Side-chain swaps in a nanobody against an Arm DNA-binding domain protein

The surface this nanobody covers takes in a short strand, parts of two helices and an acidic loop on an Arm DNA-binding domain-containing protein from Allomuricauda. Nothing here is measured: the structures are predictions, and every statement about binding is inferred from them.

Target sequence: MQKNNRLTINFFTRKHKVQSENLIVYCRITIDGERTDFSINREIKANLWDNNRKRGKGFSSYVISLNKYLDQIYTGLHEAHRLMMAEEKVITPLSIKARFFGEDEGGKTLKQLIAYRNNLCKGIGAEGT

Starting nanobody: QVQLQESGGGLVQPGGSLRLSCAASGSVSNIYAVGWYRQAPGKQREPVAISLYIGLTRYAEPVKGRFTISRDNAQNKVYLQMNSLKPEDTAVYYCWLRLMSSLRRSWGQGTQVTVSS

A model of the two together, with the target as the first chain:
């Protein structure tokens, strides 16, 4: 039975290496304690980032646009997860990220993974017949 | 059913620029993602740039700040602007495209880029 995967998607920030008021925004995909990160290619001033809400503060056109963009990424990752669940694919942070970026070349189903492992076991005398 | 053809490769000096183009034809509708890969002699094929339909782009670390991916959806074209080219950028460059309805990417045949004095 496939694990009941609790998907969490959070946005967080890191400082620029060069001293600056700007933070780089990242996305973190977490499933069952495993995680992967990617940059969303946006920056925001430190005083405009809300760590509790994981979003930008205020109503400037830039912040509104950033938050819309973050919501699009959030929704797209959840959609990738939902579709992969329906397809019975193996779900990890990396597989969801690959699906989201369009790099998922017919990703493995749980059924296919089990068949692969069974074939490996035949070579060592672990016959499942 | 989607066919991709790259163009714009060639020989260029270090520090120069090239713009690669990728034309998509056939049953092209609702593009989910486009991207570029490259393969240098004796090396594995590696990702270069990706653009999602929401406007999110990703670049490989060696090309960040030098390369820019873009799209012309009206003409079904994908571009890769390559600036400040280095000898290590020498490779065959392949475009790919994935439709929202497709389980697989469509690939081009590749175009050679050579950066040499």

Numbering runs straight along each chain, without an antibody scheme. At the start, the nanobody's CDR2 lies across target F38, I40, N41, Y69, F100 and F101, while CDR3 meets the target loop from G102 to E105. All swaps are in the binder, and each variant is made from and compared with the incumbent, the best design so far.

Variant 1. L52N changes a CDR2 leucine that rests against target F100 and F101. The variant is predicted to bind more tightly and becomes the incumbent. N52 keeps the F101 contact and hydrogen-bonds to the backbone of target F100. Binder Y53 and I54 now touch F100 too, and Y32 gains a bond to the target R99 backbone, though Y37 loses its bond to target E103. The amide probably pins CDR2 where its neighbours can pack better.

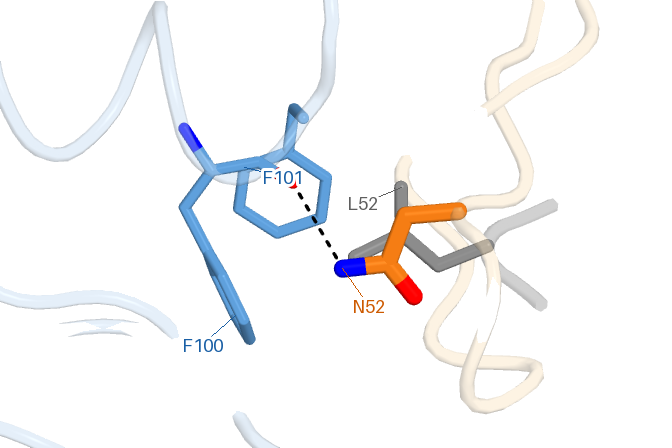
L52N beside target F100 and F101, with the old side chain gray, the new one orange and target residues blue. Here and below, any dashes link polar atoms that lie close in one sampled model; the discussion ignores those that don't recur across predictions.

Variant 2. I54L alters a CDR2 residue touching target Y69, I73 and F100. Predicted binding is stronger, so L54 is carried forward. It keeps I73 and F100, reaches Q72, and hydrogen-bonds to Y69 through its own backbone. Binder L56 also shifts, gaining target I73 and F100 while leaving F38. Moving the branch one carbon outward seems to suit this helical surface.

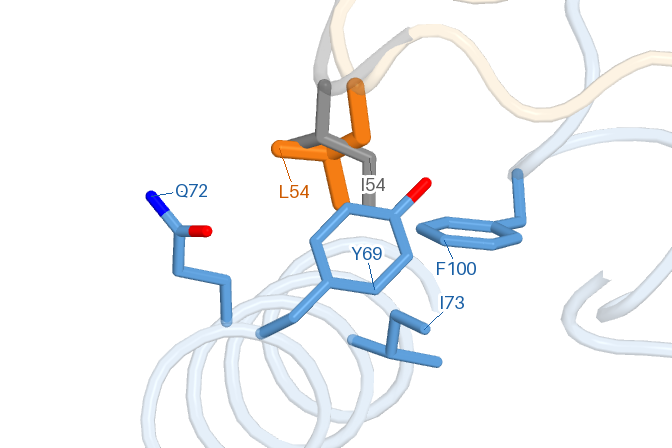
I54L with target Y69, Q72, I73 and F100.

Variant 3. R58Q replaces a CDR2 arginine that lies against target F101 and near the like charge of target K97. Predicted binding is about the same, and the incumbent stays. Q58 keeps the F101 contact without the charge, which suggests that the repulsion costs little.

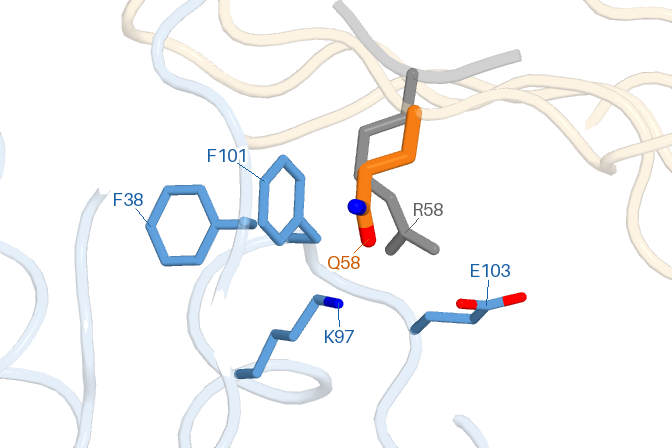
R58Q with target F38, K97, F101 and E103.

Variant 4. Y32N, L56V and L103F come together. In CDR1, Y32 bonds to the backbone of target R99 and F100 and touches F100 and G102. L56 nestles among target I40, Y69, I73, F100 and F101, while CDR3's L103 only grazes target E87 and R99. This variant is predicted to bind much more weakly and is dropped. The nanobody docks differently: N32 keeps only the F100 bond, V56 has no lasting contact, and F103 lies against target G76, E79, A80, L83 and F100. The new patch apparently fails to replace the lost packing, but no single swap can be blamed.

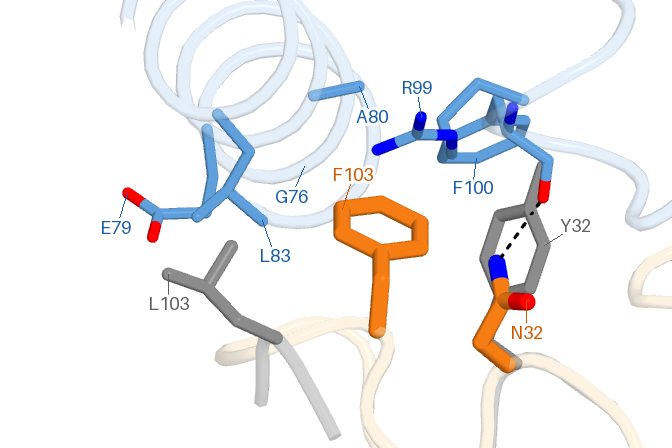
L103F and Y32N with target G76, E79, A80, L83, R99 and F100, the old binder laid onto the new pose.

Variant 5. Y32R, L54Y and L56I change three residues that all touch target F100, with L54 and L56 also sharing target Y69 and I73. Predicted binding is far weaker, and none is kept. R32 forms a salt bridge with target D104, but sits near the positive R99 and gives up F100 and G102. Y54 touches Q72, G76 and F100 but loses I73 and the Y69 bond, and I56 loses I40. Eroded packing is a plausible cause, though the three effects cannot be separated.

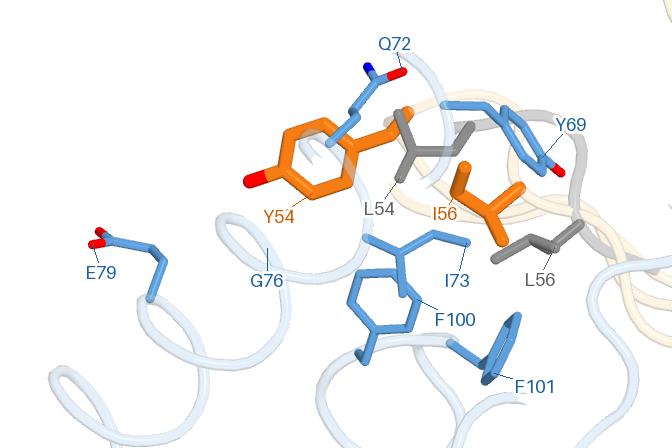
L56I and L54Y with target Y69, Q72, I73, G76, E79, F100 and F101.

Variant 6. L56Y acts alone on the leucine surrounded by target I40, Y69, I73, F100 and F101. It is predicted to bind much more weakly, leaving the incumbent in place. No reliable docking arrangement emerges, so there are no new contacts to read. A rigid ring with a hydroxyl is probably too large for this hydrophobic pocket.

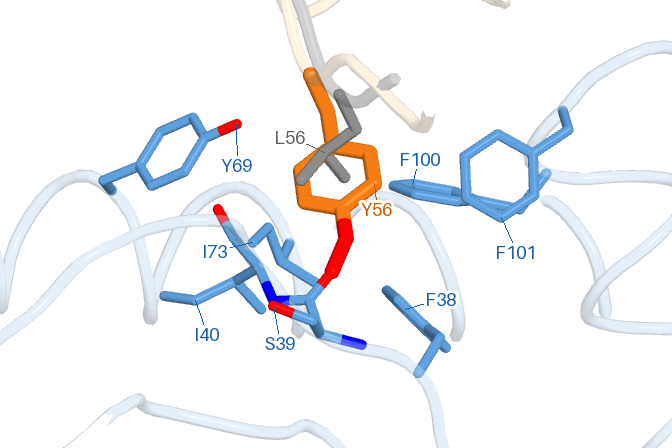
L56Y with target F38, S39, I40, Y69, I73, F100 and F101.

Variant 7. L54V shortens the residue that touches target Q72, I73 and F100 and bonds to Y69. Predicted binding is weaker, so leucine stays. V54 keeps everything except I73, and binder L56 regains target F38. Valine likely lacks the reach to fill this spot, and it branches close to the backbone, as the original isoleucine does.

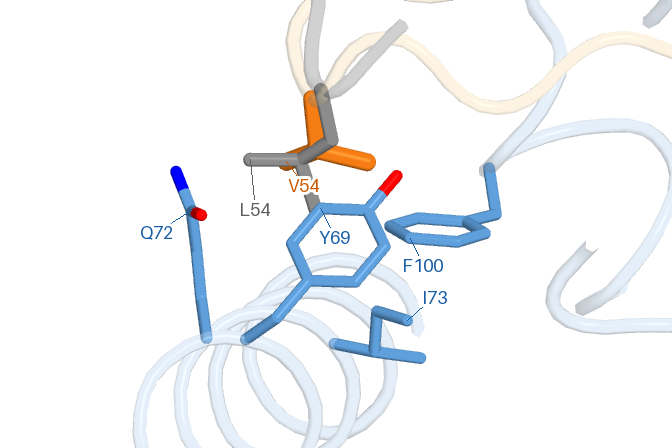
L54V with target Y69, Q72, I73 and F100.

Variant 8. N52T replaces the asparagine that bonds to the target F100 backbone and touches F101. The variant is predicted to bind more weakly and is set aside. T52 holds F101 but makes no hydrogen bond. Binder Y32 loses its bond to target R99, and L56 trades target Y69 and I73 for F38. The hydroxyl probably falls short of the backbone that the longer amide reaches.

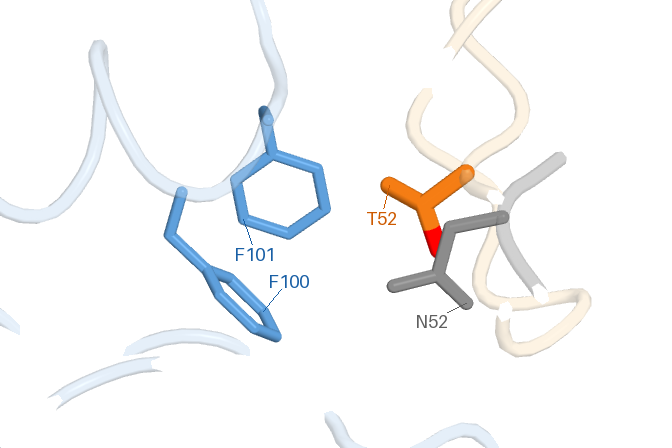
N52T with target F100 and F101.

Variant 9. N52S puts serine at the same site, where asparagine engages target F100 and F101. Predicted binding is much weaker, and N52 remains. Again the F101 contact survives while the F100 bond and binder Y32's bond to target R99 disappear. Polarity alone seems insufficient. The contacts do not explain why serine fares worse than threonine.

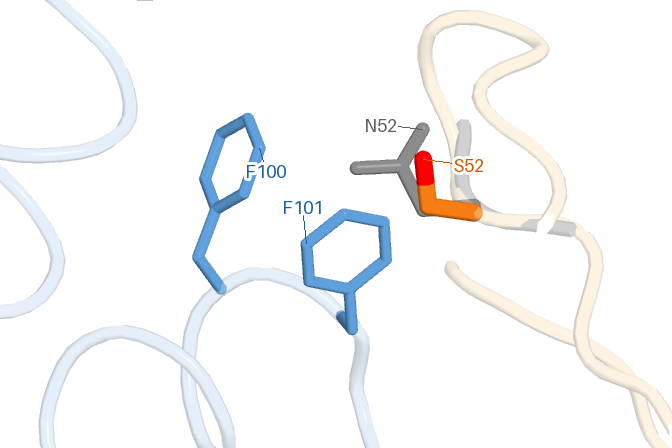
N52S with target F100 and F101.

Variant 10. G55S, R58Q and M100Y are combined. G55 brushes target Y69, R58 touches target F101 near K97, and binder M100 in CDR3 has no consistent contact. The trio is predicted to bind more tightly, and all three enter the incumbent. Q58 keeps F101 and now bonds to the backbone of target S39, while S55 and Y100 stay as peripheral as their predecessors. Binder L56 exchanges target Y69 for F38, Y32 loses its R99 bond, and R98 loses its packing against G102. The S39 bond may help, but R58Q alone made no clear difference, so the gain belongs to the combination.

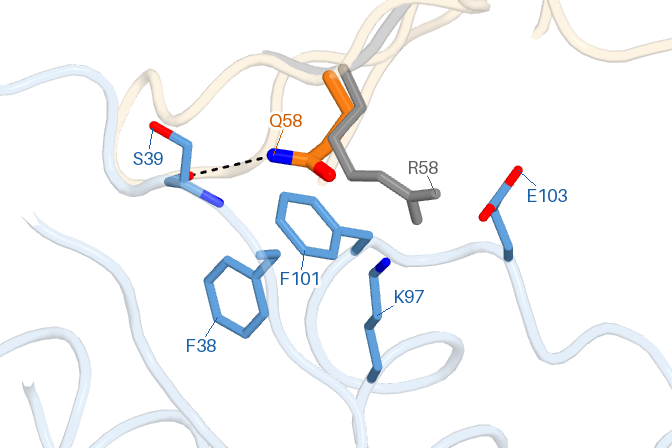
R58Q with target F38, S39, K97, F101 and E103.

Variant 11. L56Y is tried on the new incumbent, where the leucine touches target F38, I40, I73, F100 and F101. Predicted binding is far weaker, and the swap is discarded. Once more the complex has no dependable placement. The same result in two backgrounds supports the inference that the pocket cannot take tyrosine.

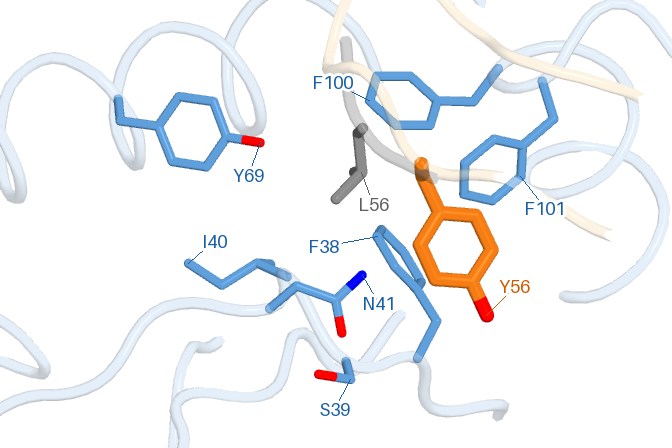
L56Y with target F38, S39, I40, N41, Y69, F100 and F101.

Variant 12. R104Y changes a CDR3 arginine that only skims target E105. Predicted binding is essentially unchanged, so the incumbent stands. Y104 lies against target G106 and K108, while binder Y37 loses its bond to target E103. The changes may cancel, or contacts at this edge may simply count for little.

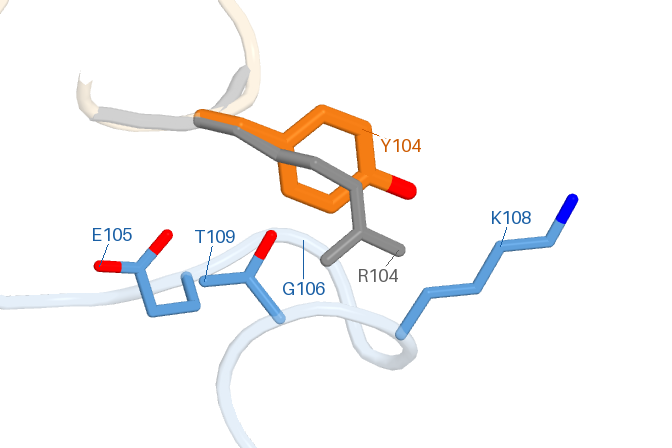
R104Y with target E105, G106, K108 and T109, the old binder laid onto the new pose.

Variant 13. N52T returns, with asparagine still bonding to the target F100 backbone and touching F101. This time the variant is predicted to bind much more weakly, and it is not kept. T52 retains only F101, binder Y53 loses target F100, and L56 loses target I73. As before, the missing bond appears to loosen the surrounding CDR2 packing.

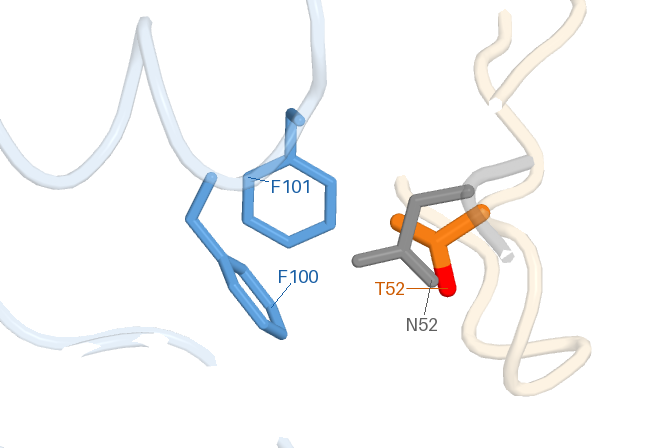
N52T in the later background, with target F100 and F101.

Variant 14. L54R, R98Q and R105Y alter both CDR2 and CDR3. L54 engages target Y69, Q72, I73 and F100. Binder R98 bonds to the target G102 backbone and pairs with D104, while binder R105 lies along target E103 and E105, holding the latter by a salt bridge and a backbone bond. Predicted binding is far weaker, and the incumbent is retained. The modelling gives no trustworthy complex. Putting a charge on a hydrophobic patch and removing two salt bridges could each hurt, but their shares are unknown.

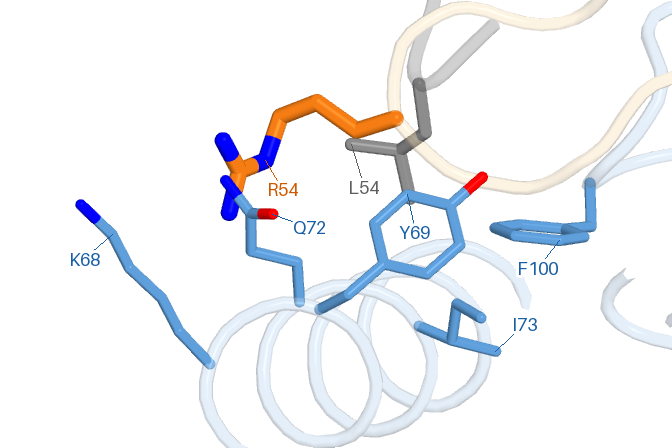
L54R with target K68, Y69, Q72, I73 and F100, the variant laid onto the earlier design's pose.

Variant 15. L54H changes only the leucine bonded to target Y69 and seated against Q72, I73 and F100. It is predicted to bind much more weakly, so L54 stays. H54 makes just glancing contact with Y69, Q72, G76 and F100. Binder Y53 also loses target F100, and R98 loses its G102 bond. A flat, polar ring probably cannot settle where a flexible aliphatic side chain fits.

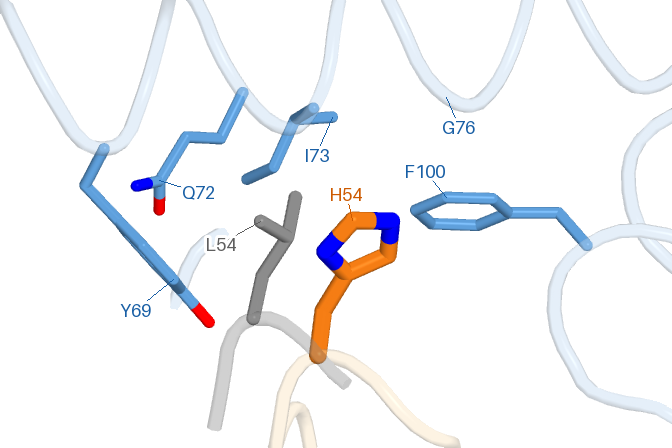
L54H with target Y69, Q72, I73, G76 and F100.

Variant 16. L103Y replaces a CDR3 leucine now at the fringe of target E105 and G106. Predicted binding hardly changes, and the swap is not adopted. Y103 grazes the same two residues, suggesting that this position has little to grip in this pose.

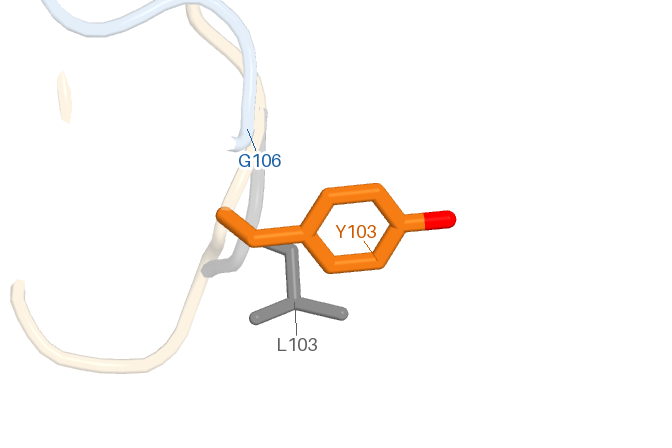
L103Y with target G106.

Variant 17. R98I replaces the arginine that bonds to the target G102 backbone and forms a salt bridge with D104. Predicted binding is weaker, and R98 is kept. I98 merely rests against G102. Binder Y37 and W96 lose target E103, and T57 loses its backbone bond to target N41. New bonds from binder Y32, Q58 and R105 to target R99, K97 and G102, respectively, apparently do not compensate. The acidic loop likely prefers a charged hydrogen-bond donor here.

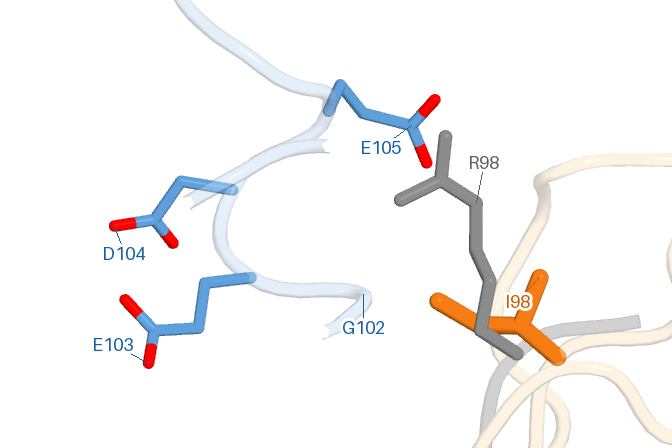
R98I with target G102, E103, D104 and E105.

Variant 18. R104G removes the side chain of the arginine that brushes target E105. Predicted binding is about level, and the incumbent holds. G104 remains marginally near E105, and binder R98 gains packing against target G102. With tyrosine and glycine both tolerated, this side chain seems to contribute little.

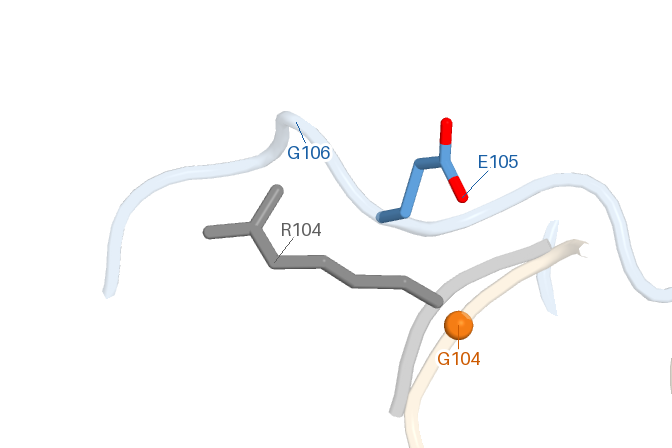
R104G with target E105 and G106.

The best design is variant 10, carrying L52N, I54L, G55S, R58Q and M100Y. It is predicted to bind much more tightly than the starting nanobody, and its interface is modelled with confidence.

Final nanobody: QVQLQESGGGLVQPGGSLRLSCAASGSVSNIYAVGWYRQAPGKQREPVAISNYLSLTQYAEPVKGRFTISRDNAQNKVYLQMNSLKPEDTAVYYCWLRLYSSLRRSWGQGTQVTVSS

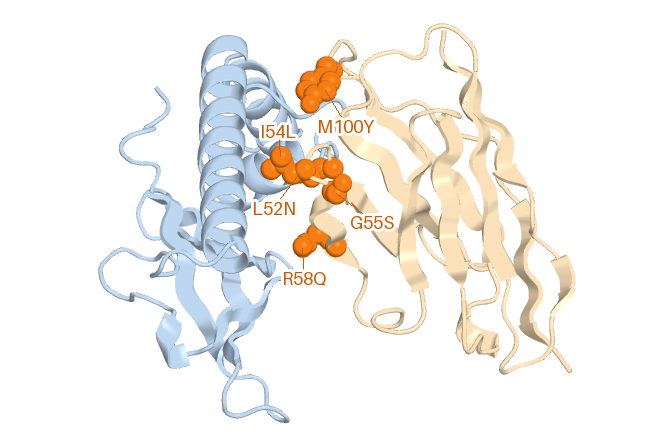
The whole final complex, with the target pale blue, the binder pale orange and side chains that differ from the start as orange spheres.

The predictions favor a binder that closely covers target F100, F101 and their hydrophobic neighbours, with CDR2 doing most of the work. Binder position 52 wants asparagine, whose amide reaches the F100 backbone. Position 54 does best with leucine against target Q72 and I73, and leucine at 56 fills the pocket beside target F38 and I40. Binder Y32 and Y53 add to the cover over F100, while T57 and Q58 bond to target N41 and S39, though their individual value is not established.

At the target's acidic loop, the predictions favor arginine at binder position 98, paired with D104. Binder R105 pairs with target E105 but is never changed alone. Binder positions 103 and 104 tolerate the single swaps tried without gaining from them. The things to avoid are short hydroxyl side chains at 52, valine or histidine at 54, tyrosine at 56, and trading the charge at 98 for a hydrophobic side chain.